Mutating an antibody Fv against Prevent-host-death protein

The target is Prevent-host-death protein from Planctomycetota bacterium, possibly just one domain of it: MIQIVLNDEQAKTVASSLKPVQVRDGKGNVLGYIAPLWTEEDIAEARRRLASDQPRYTTAQVLEYLRSLEKK

The starting Fv, with each chain numbered sequentially, is: VH: EVQLVESGGGLVQPGGSLRLSCAASGFTYSIAFIHWVRQAPGKGLEWVASIIHGVGVPYYADSVKGRFTISADTSKNTAYLQMNSLRAEDTAVYYCARLDIYSSSELALEYWGQGTLVTVSS VL: DIQMTQSPSSLSASVGDRVTITCRASQSISNDLAWYQQKPGKAPKLLIYSASSLQSGVPSRFSGSRSGTDFTLTISSLQPEDFATYYCQQSYDLLWTFGQGTKVEIK

Here is the predicted structure of the unmutated complex.
Amino acid sequence: MIQIVLNDEQAKTVASSLKPVQVRDGKGNVLGYIAPLWTEEDIAEARRRLASDQPRYTTAQVLEYLRSLEKK
Amino acid sequence: EVQLVESGGGLVQPGGSLRLSCAASGFTYSIAFIHWVRQAPGKGLEWVASIIHGVGVPYYADSVKGRFTISADTSKNTAYLQMNSLRAEDTAVYYCARLDIYSSSELALEYWGQGTLVTVSS
Amino acid sequence: DIQMTQSPSSLSASVGDRVTITCRASQSISNDLAWYQQKPGKAPKLLIYSASSLQSGVPSRFSGSRSGTDFTLTISSLQPEDFATYYCQQSYDLLWTFGQGTKVEIK
């Protein structure tokens, strides 16, 4: 597997984005896109499920659920 | 360097409105619990509201339901507390606090802002 | 709602004393309890999470324990910088609640 290691600022931009991140070279050429860790569809479903009054969730259950949706 | 900065506090008359902001920077993930916790002069800490940043699900204390609205703008890494129908008893320092989705400090508020003062007085 | 009953409301102690502060939850909250320290004019600082786990950078003289719904913060040998107000807080349900606080003062 070929890898590129991002610097700290670039890594935070990628990891914090809920939308695709466009990759460009220093001349502005588009090289590709990095997919978000959580898809928009999964977040929309999480919003619907967690906004429901039933069942009542604990804080630990909410965190476990959201962690389970991460695309690695 | 991670940071939370509150702003928007000030003096307002009873029945008035204010909007507080909590700007986050330096955090790796945008999904997190963001909380507003207030402290009236000489009093203890009172949880007010929280939101799952990035997802948008809010939770409120009974004392503020119907008057306060918590929201978030993920593109700005900022959460907001819209406070309407303010009362004298809402006078407090308002802190924002954060629990990251992958915090090593399980279920606890590891990060706090410096607070912003809201004074509700004639 | 889950209520956290913290005691005492205040105490006076000397440097070197062992200090014990307790919180009782109105129902089972598992180990989902944190302890915070607050000094005047400052934001709270996390000391203990998950009832007994020491937060990074917090001196080892601080410890937490649980017996059922009773939780205890202990300072084994009080230092001058430990004069502050201490709060417990449950995070078991999504409607988080704090104890009313314990002010630790110089005797």

Every structure and every change in binding described here is a prediction rather than a measurement.

Step 1. Is predicted binding worse or better with heavy G54→A, Y102→R and L107→F? Result: Neither; the starting design remains the baseline. In CDR-H3, heavy Y102 lies against target W38, R67 and E70 and hydrogen-bonds to E70, whereas arginine keeps only a salt bridge to E70. Heavy F107 adds target L63, and heavy A54 in CDR-H2 gains a backbone hydrogen bond to target R47. Gains and losses may cancel.

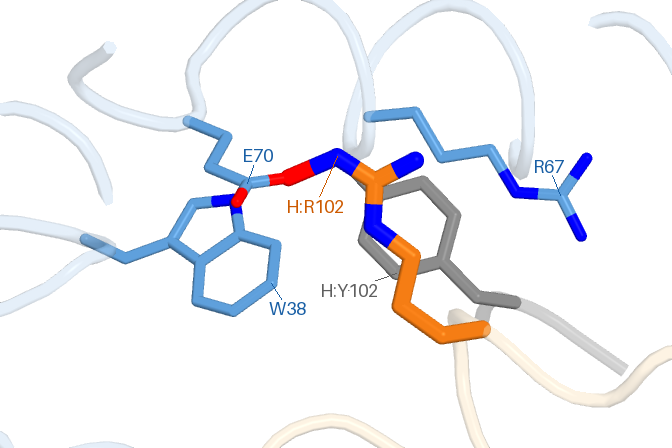
Heavy Y102→R near target W38, R67 and E70, with the old side chain gray, the new one orange and target residues blue. These views use one predicted model apiece and draw its polar contacts as dashes; the discussion ignores those that don't recur across predictions.

Step 2. What happens to modelled binding if we go with heavy Y29→I, light D93→S and light L95→Y? Result: Nothing much; the baseline stays. In CDR-H1, the ring of heavy Y29 spans target A15, L37 and W38, but isoleucine reaches only W38. Nearby backbone hydrogen bonds to target K12 and S16 disappear. In CDR-L3, light S93 preserves the backbone bond to target T59, and light Y95 meets target P55, perhaps compensating.

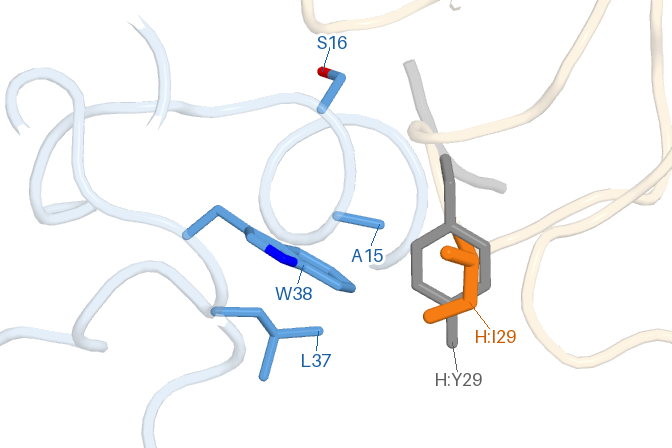
Heavy Y29→I near target A15, S16, L37 and W38.

Step 3. Does heavy G26→D make the Fv bind better in the prediction? Result: No, binding stays about the same, and the mutation is not kept. This CDR-H1 glycine makes a backbone hydrogen bond to target K12, and aspartate replaces it with a salt bridge. Trading one polar link for another probably gains little.

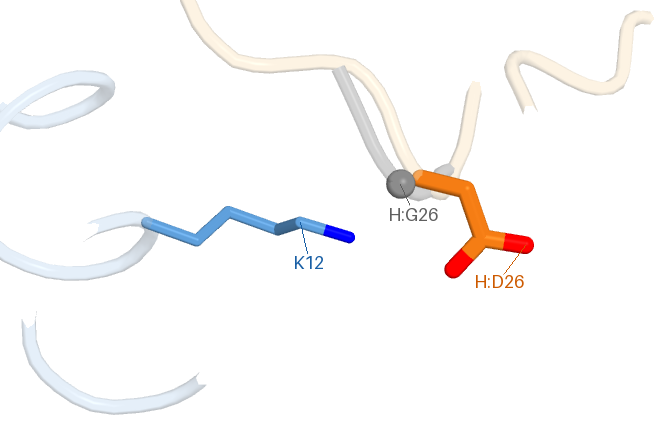
Heavy G26→D beside target K12.

Step 4. How do heavy Y29→M, heavy S30→L and light Y92→F change predicted binding? Result: They leave it roughly as is, and none is kept. Heavy M29 retains only target W38. Heavy L30 gives up serine's hydrogen bond to the backbone of target S16 but reaches target L18, a plausible partner for a greasy side chain. CDR-H1 again loses its backbone bonds to target K12 and S16, while light F92 behaves like the tyrosine.

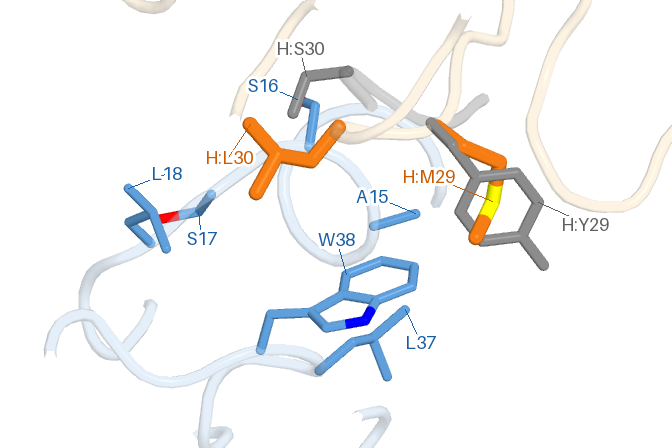
Heavy Y29→M and S30→L near target A15, S16, S17, L18, L37 and W38.

Step 5. Is computed binding worse or better with light Y92→D? Result: Neither, so the baseline stands. In CDR-L3, the tyrosine rests against target T58 and forms a backbone-to-backbone hydrogen bond with target T59. Aspartate loses the former and keeps the latter, suggesting that the main chain matters more here than the ring.

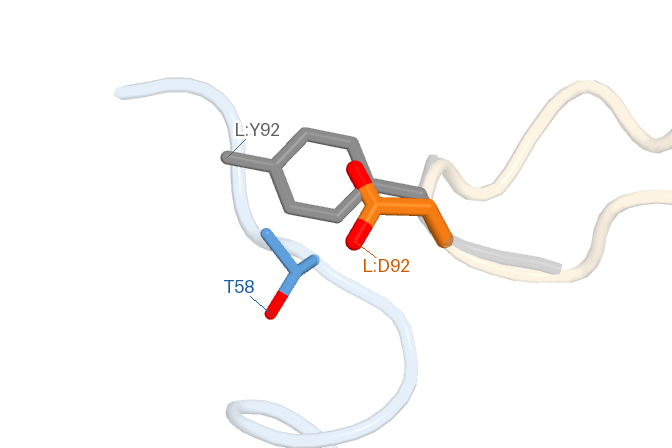
Light Y92→D beside target T58.

Step 6. What happens to predicted binding with heavy Y59→P? Result: It gets far weaker, and the mutation is dropped. This CDR-H2 tyrosine only grazes target L50, yet with proline no reliable complex emerges. So small a contact cannot explain the drop. Proline lacks a backbone NH and restricts the chain, so it may distort the structure supporting the loop.

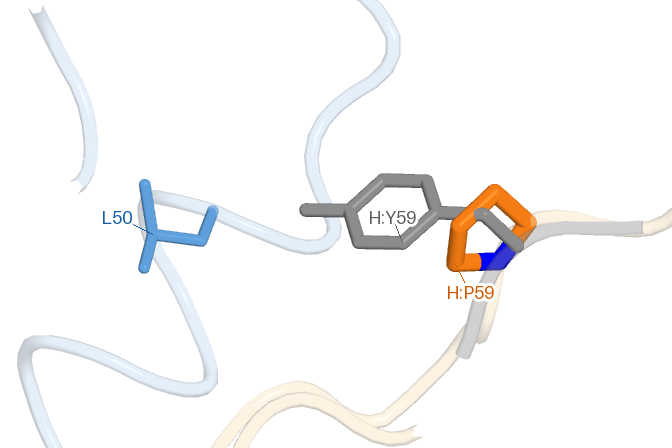
Heavy Y59→P near target L50, with the variant overlaid on the earlier design's pose.

Step 7. Do heavy I52→P, heavy Y102→Q and light Y92→F improve predicted binding? Result: No, it is far worse, and the baseline stays. Heavy I52 in CDR-H2 sits at the fringe of target L50, V62 and L66, and heavy Y102 covers target W38, R67 and E70. The variant cannot be placed reliably, so its contacts are unknown. Proline is a plausible suspect, but the mutations are not separated.

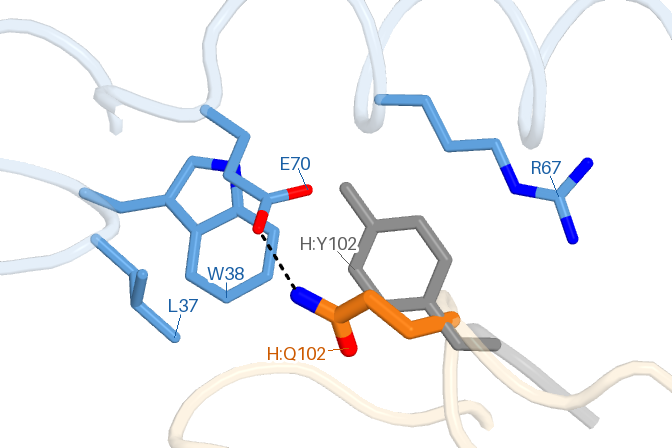
Heavy Y102→Q near target L37, W38, R67 and E70.

Step 8. Briefly, how do heavy G26→W, I31→Y and E106→T change modelled binding? Result: They erode it and are discarded. Heavy Y31 extends from target W38 to L18 and L37, hydrogen-bonding to the L37 backbone. However, heavy W26 loses the bond to target K12, heavy T28 loses its bond to target S16, and heavy Y29 leaves target A15 and W38. Heavy T106 loses glutamate's faint contact with target R67. The larger residues may displace CDR-H1.

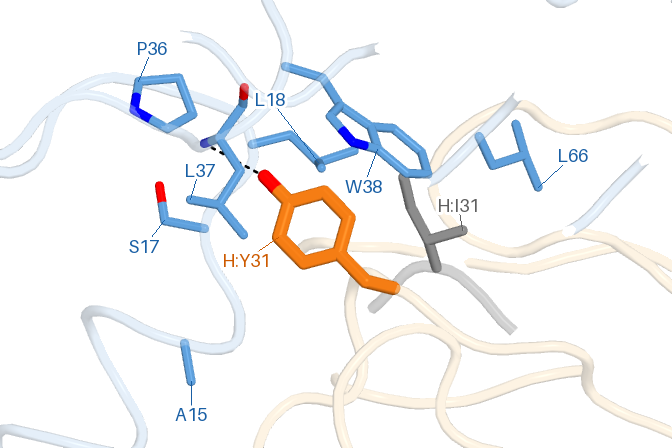
Heavy I31→Y among target A15, S17, L18, P36, L37, W38 and L66.

Step 9. Is predicted binding worse or better with heavy Y29→F? Result: Neither; tyrosine stays. Phenylalanine covers the same nonpolar patch of target A15, L37 and W38, so the hydroxyl appears dispensable.

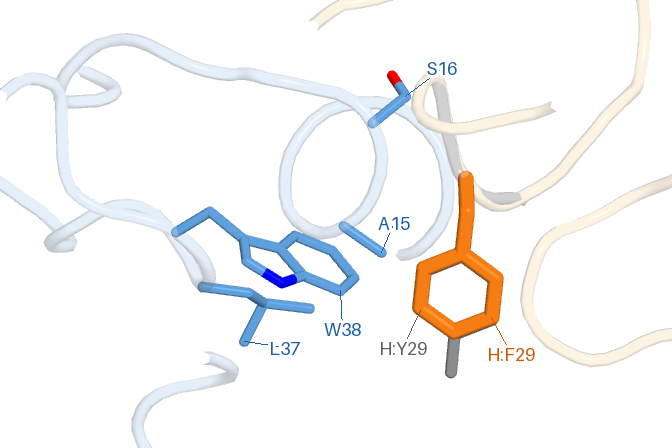
Heavy Y29→F near target A15, S16, L37 and W38.

Step 10. What happens to computed binding with heavy Y29→H, heavy Y102→F and light L94→K? Result: It gets weaker, and the baseline holds. Heavy H29 only brushes target L37 and W38, and CDR-H1 loses hydrogen bonds to target K12 and S16. Heavy F102 keeps its neighbours but cannot hydrogen-bond to target E70. Light L94 nestles against target Y57, T59 and V62, whereas lysine offers just a hydrogen bond to the Y57 backbone. Any of these losses could contribute.

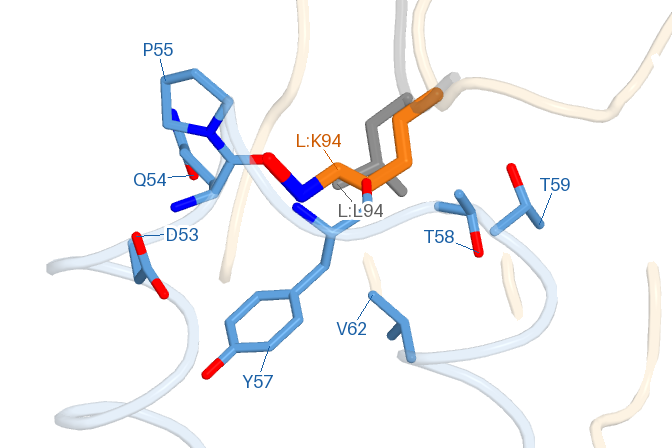
Light L94→K near target D53, Q54, P55, Y57, T58, T59 and V62.

Step 11. Does heavy T28→Y raise predicted binding? Result: Yes, binding goes up, and this becomes the baseline. The CDR-H1 threonine contributes a backbone-to-backbone hydrogen bond with target S16. Tyrosine keeps that bond and lies along the target helix at A11, K12 and A15. Small alanines and the hydrocarbon stem of lysine suit a flat ring, so the added buried surface probably explains the gain.

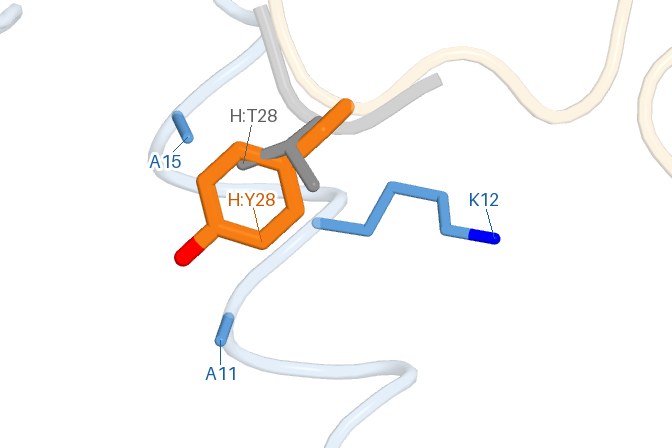
Heavy T28→Y beside target A11, K12 and A15.

Step 12. In short, how does heavy L107→V change modelled binding? Result: It boosts binding, and valine joins heavy Y28 in the baseline. Both side chains touch target T59 and A60 from CDR-H3, and elsewhere heavy S30 loses touch with target L18. The contacts do not explain the gain.

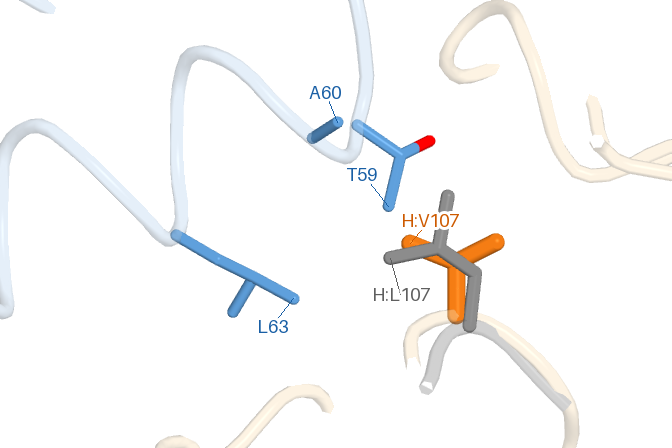
Heavy L107→V near target T59, A60 and L63.

Step 13. Is predicted binding worse or better with light Y92→F alone? Result: Neither, and the baseline is unchanged. The ring still rests on target T58, and the backbone still bonds to target T59. As in step 5, the side chain seems to matter little.

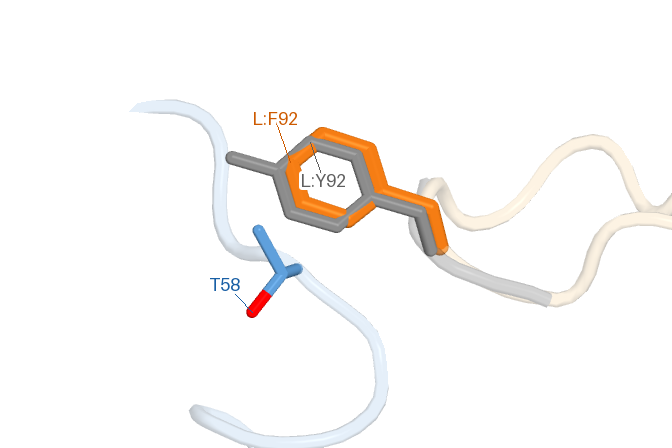
Light Y92→F beside target T58.

Step 14. What happens to computed binding if we go with heavy L109→F, light Y92→F and light D93→S? Result: It improves, and all three enter the baseline. The light mutations preserve the backbone bonds to target T59. Heavy 109 in CDR-H3 has no lasting target contact before or after. Elsewhere, heavy F33 gains contact with target T59, heavy I52 with target L66, and light L94 with target Y57. The loops may settle more snugly. Light Y92→F alone is neutral, but the other mutations are never tested singly, so credit goes to the set.

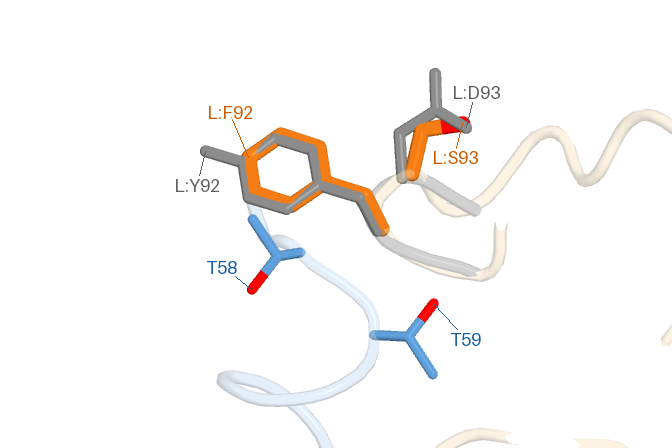
Light Y92→F and D93→S beside target T58 and T59.

Step 15. Does heavy G26→L make the Fv bind better in the prediction? Result: No, it binds far worse, so glycine stays. Leucine loses the hydrogen bond to target K12 and hardly reaches it, while heavy I31 leaves target L18 and heavy F33 leaves target T59. Losing that bond is tolerated in steps 2 and 4, so it is probably not the whole cause. A bulky nonpolar residue may shift the loop, which also fits tryptophan in step 8 and the tolerance of aspartate.

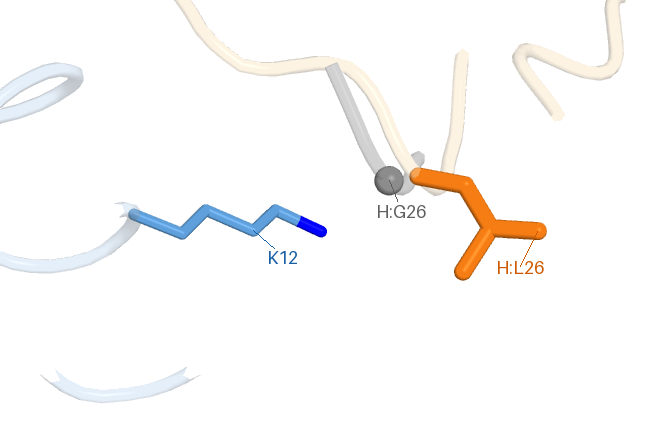
Heavy G26→L beside target K12.

Step 16. How do heavy V57→P, heavy L99→F and light L94→M change predicted binding? Result: They erode it severely and are dropped. Heavy P57 in CDR-H2 still touches target R47 and L50, and heavy F99 in CDR-H3 adds target T59 to L63. Light M94 trades target Y57 and T58 for P55. Meanwhile, light W96 loses its hydrogen bond to target T59, heavy F33 leaves T59, and heavy V107 leaves target A60. Crowding around T59 or strain from proline could be responsible.

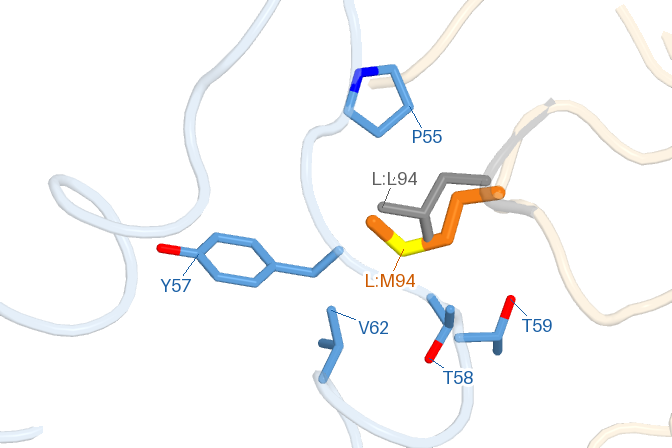
Light L94→M near target P55, Y57, T58, T59 and V62.

The best design comes from step 14 and is predicted to bind far better than the start. It carries heavy T28→Y, L107→V and L109→F, and light Y92→F and D93→S: VH: EVQLVESGGGLVQPGGSLRLSCAASGFYYSIAFIHWVRQAPGKGLEWVASIIHGVGVPYYADSVKGRFTISADTSKNTAYLQMNSLRAEDTAVYYCARLDIYSSSEVAFEYWGQGTLVTVSS VL: DIQMTQSPSSLSASVGDRVTITCRASQSISNDLAWYQQKPGKAPKLLIYSASSLQSGVPSRFSGSRSGTDFTLTISSLQPEDFATYYCQQSFSLLWTFGQGTKVEIK

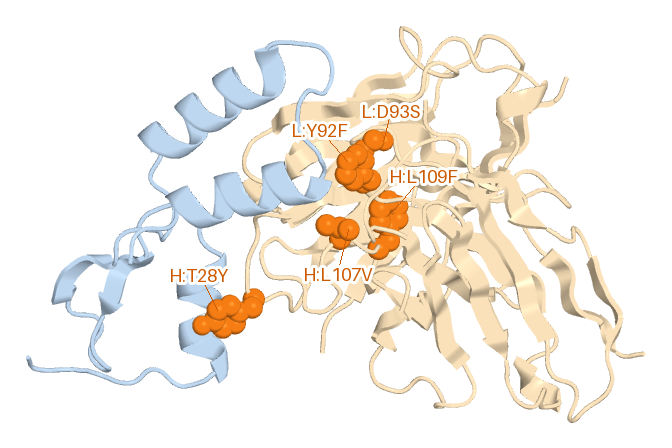
The whole final complex, with the target pale blue, the Fv pale orange and side chains that differ from the start as orange spheres.

What does this target want from a binder? Along target A11 to S16, the predictions favor an aromatic ring at heavy 28 with its backbone bond intact, and glycine or aspartate at heavy 26. Tyrosine or phenylalanine at heavy 29 covers the patch at target A15, L37 and W38. Nonpolar heavy V55 and V57 meet the helix bearing target R47, while heavy I101 and Y102 cover target W38 and R67, with the tyrosine hydroxyl reaching target E70.

Around target T59, the predictions favor preserving the hydrogen bonds from light W96 and the backbone of light 91 to 93, with some freedom of side chain at 92 and 93. The best design surrounds this helix with nonpolar heavy F33, I52, L99 and V107 and light L94, with valine preferred over leucine at heavy 107.

The predictions argue against bulky nonpolar residues at heavy 26 and proline at heavy 59. Proline at heavy 52 or 57 and replacements for light L94 also warrant caution, though these appear only in combinations. Neither new salt bridge comes with a predicted gain, and the best-explained improvement adds packing while keeping an existing backbone bond.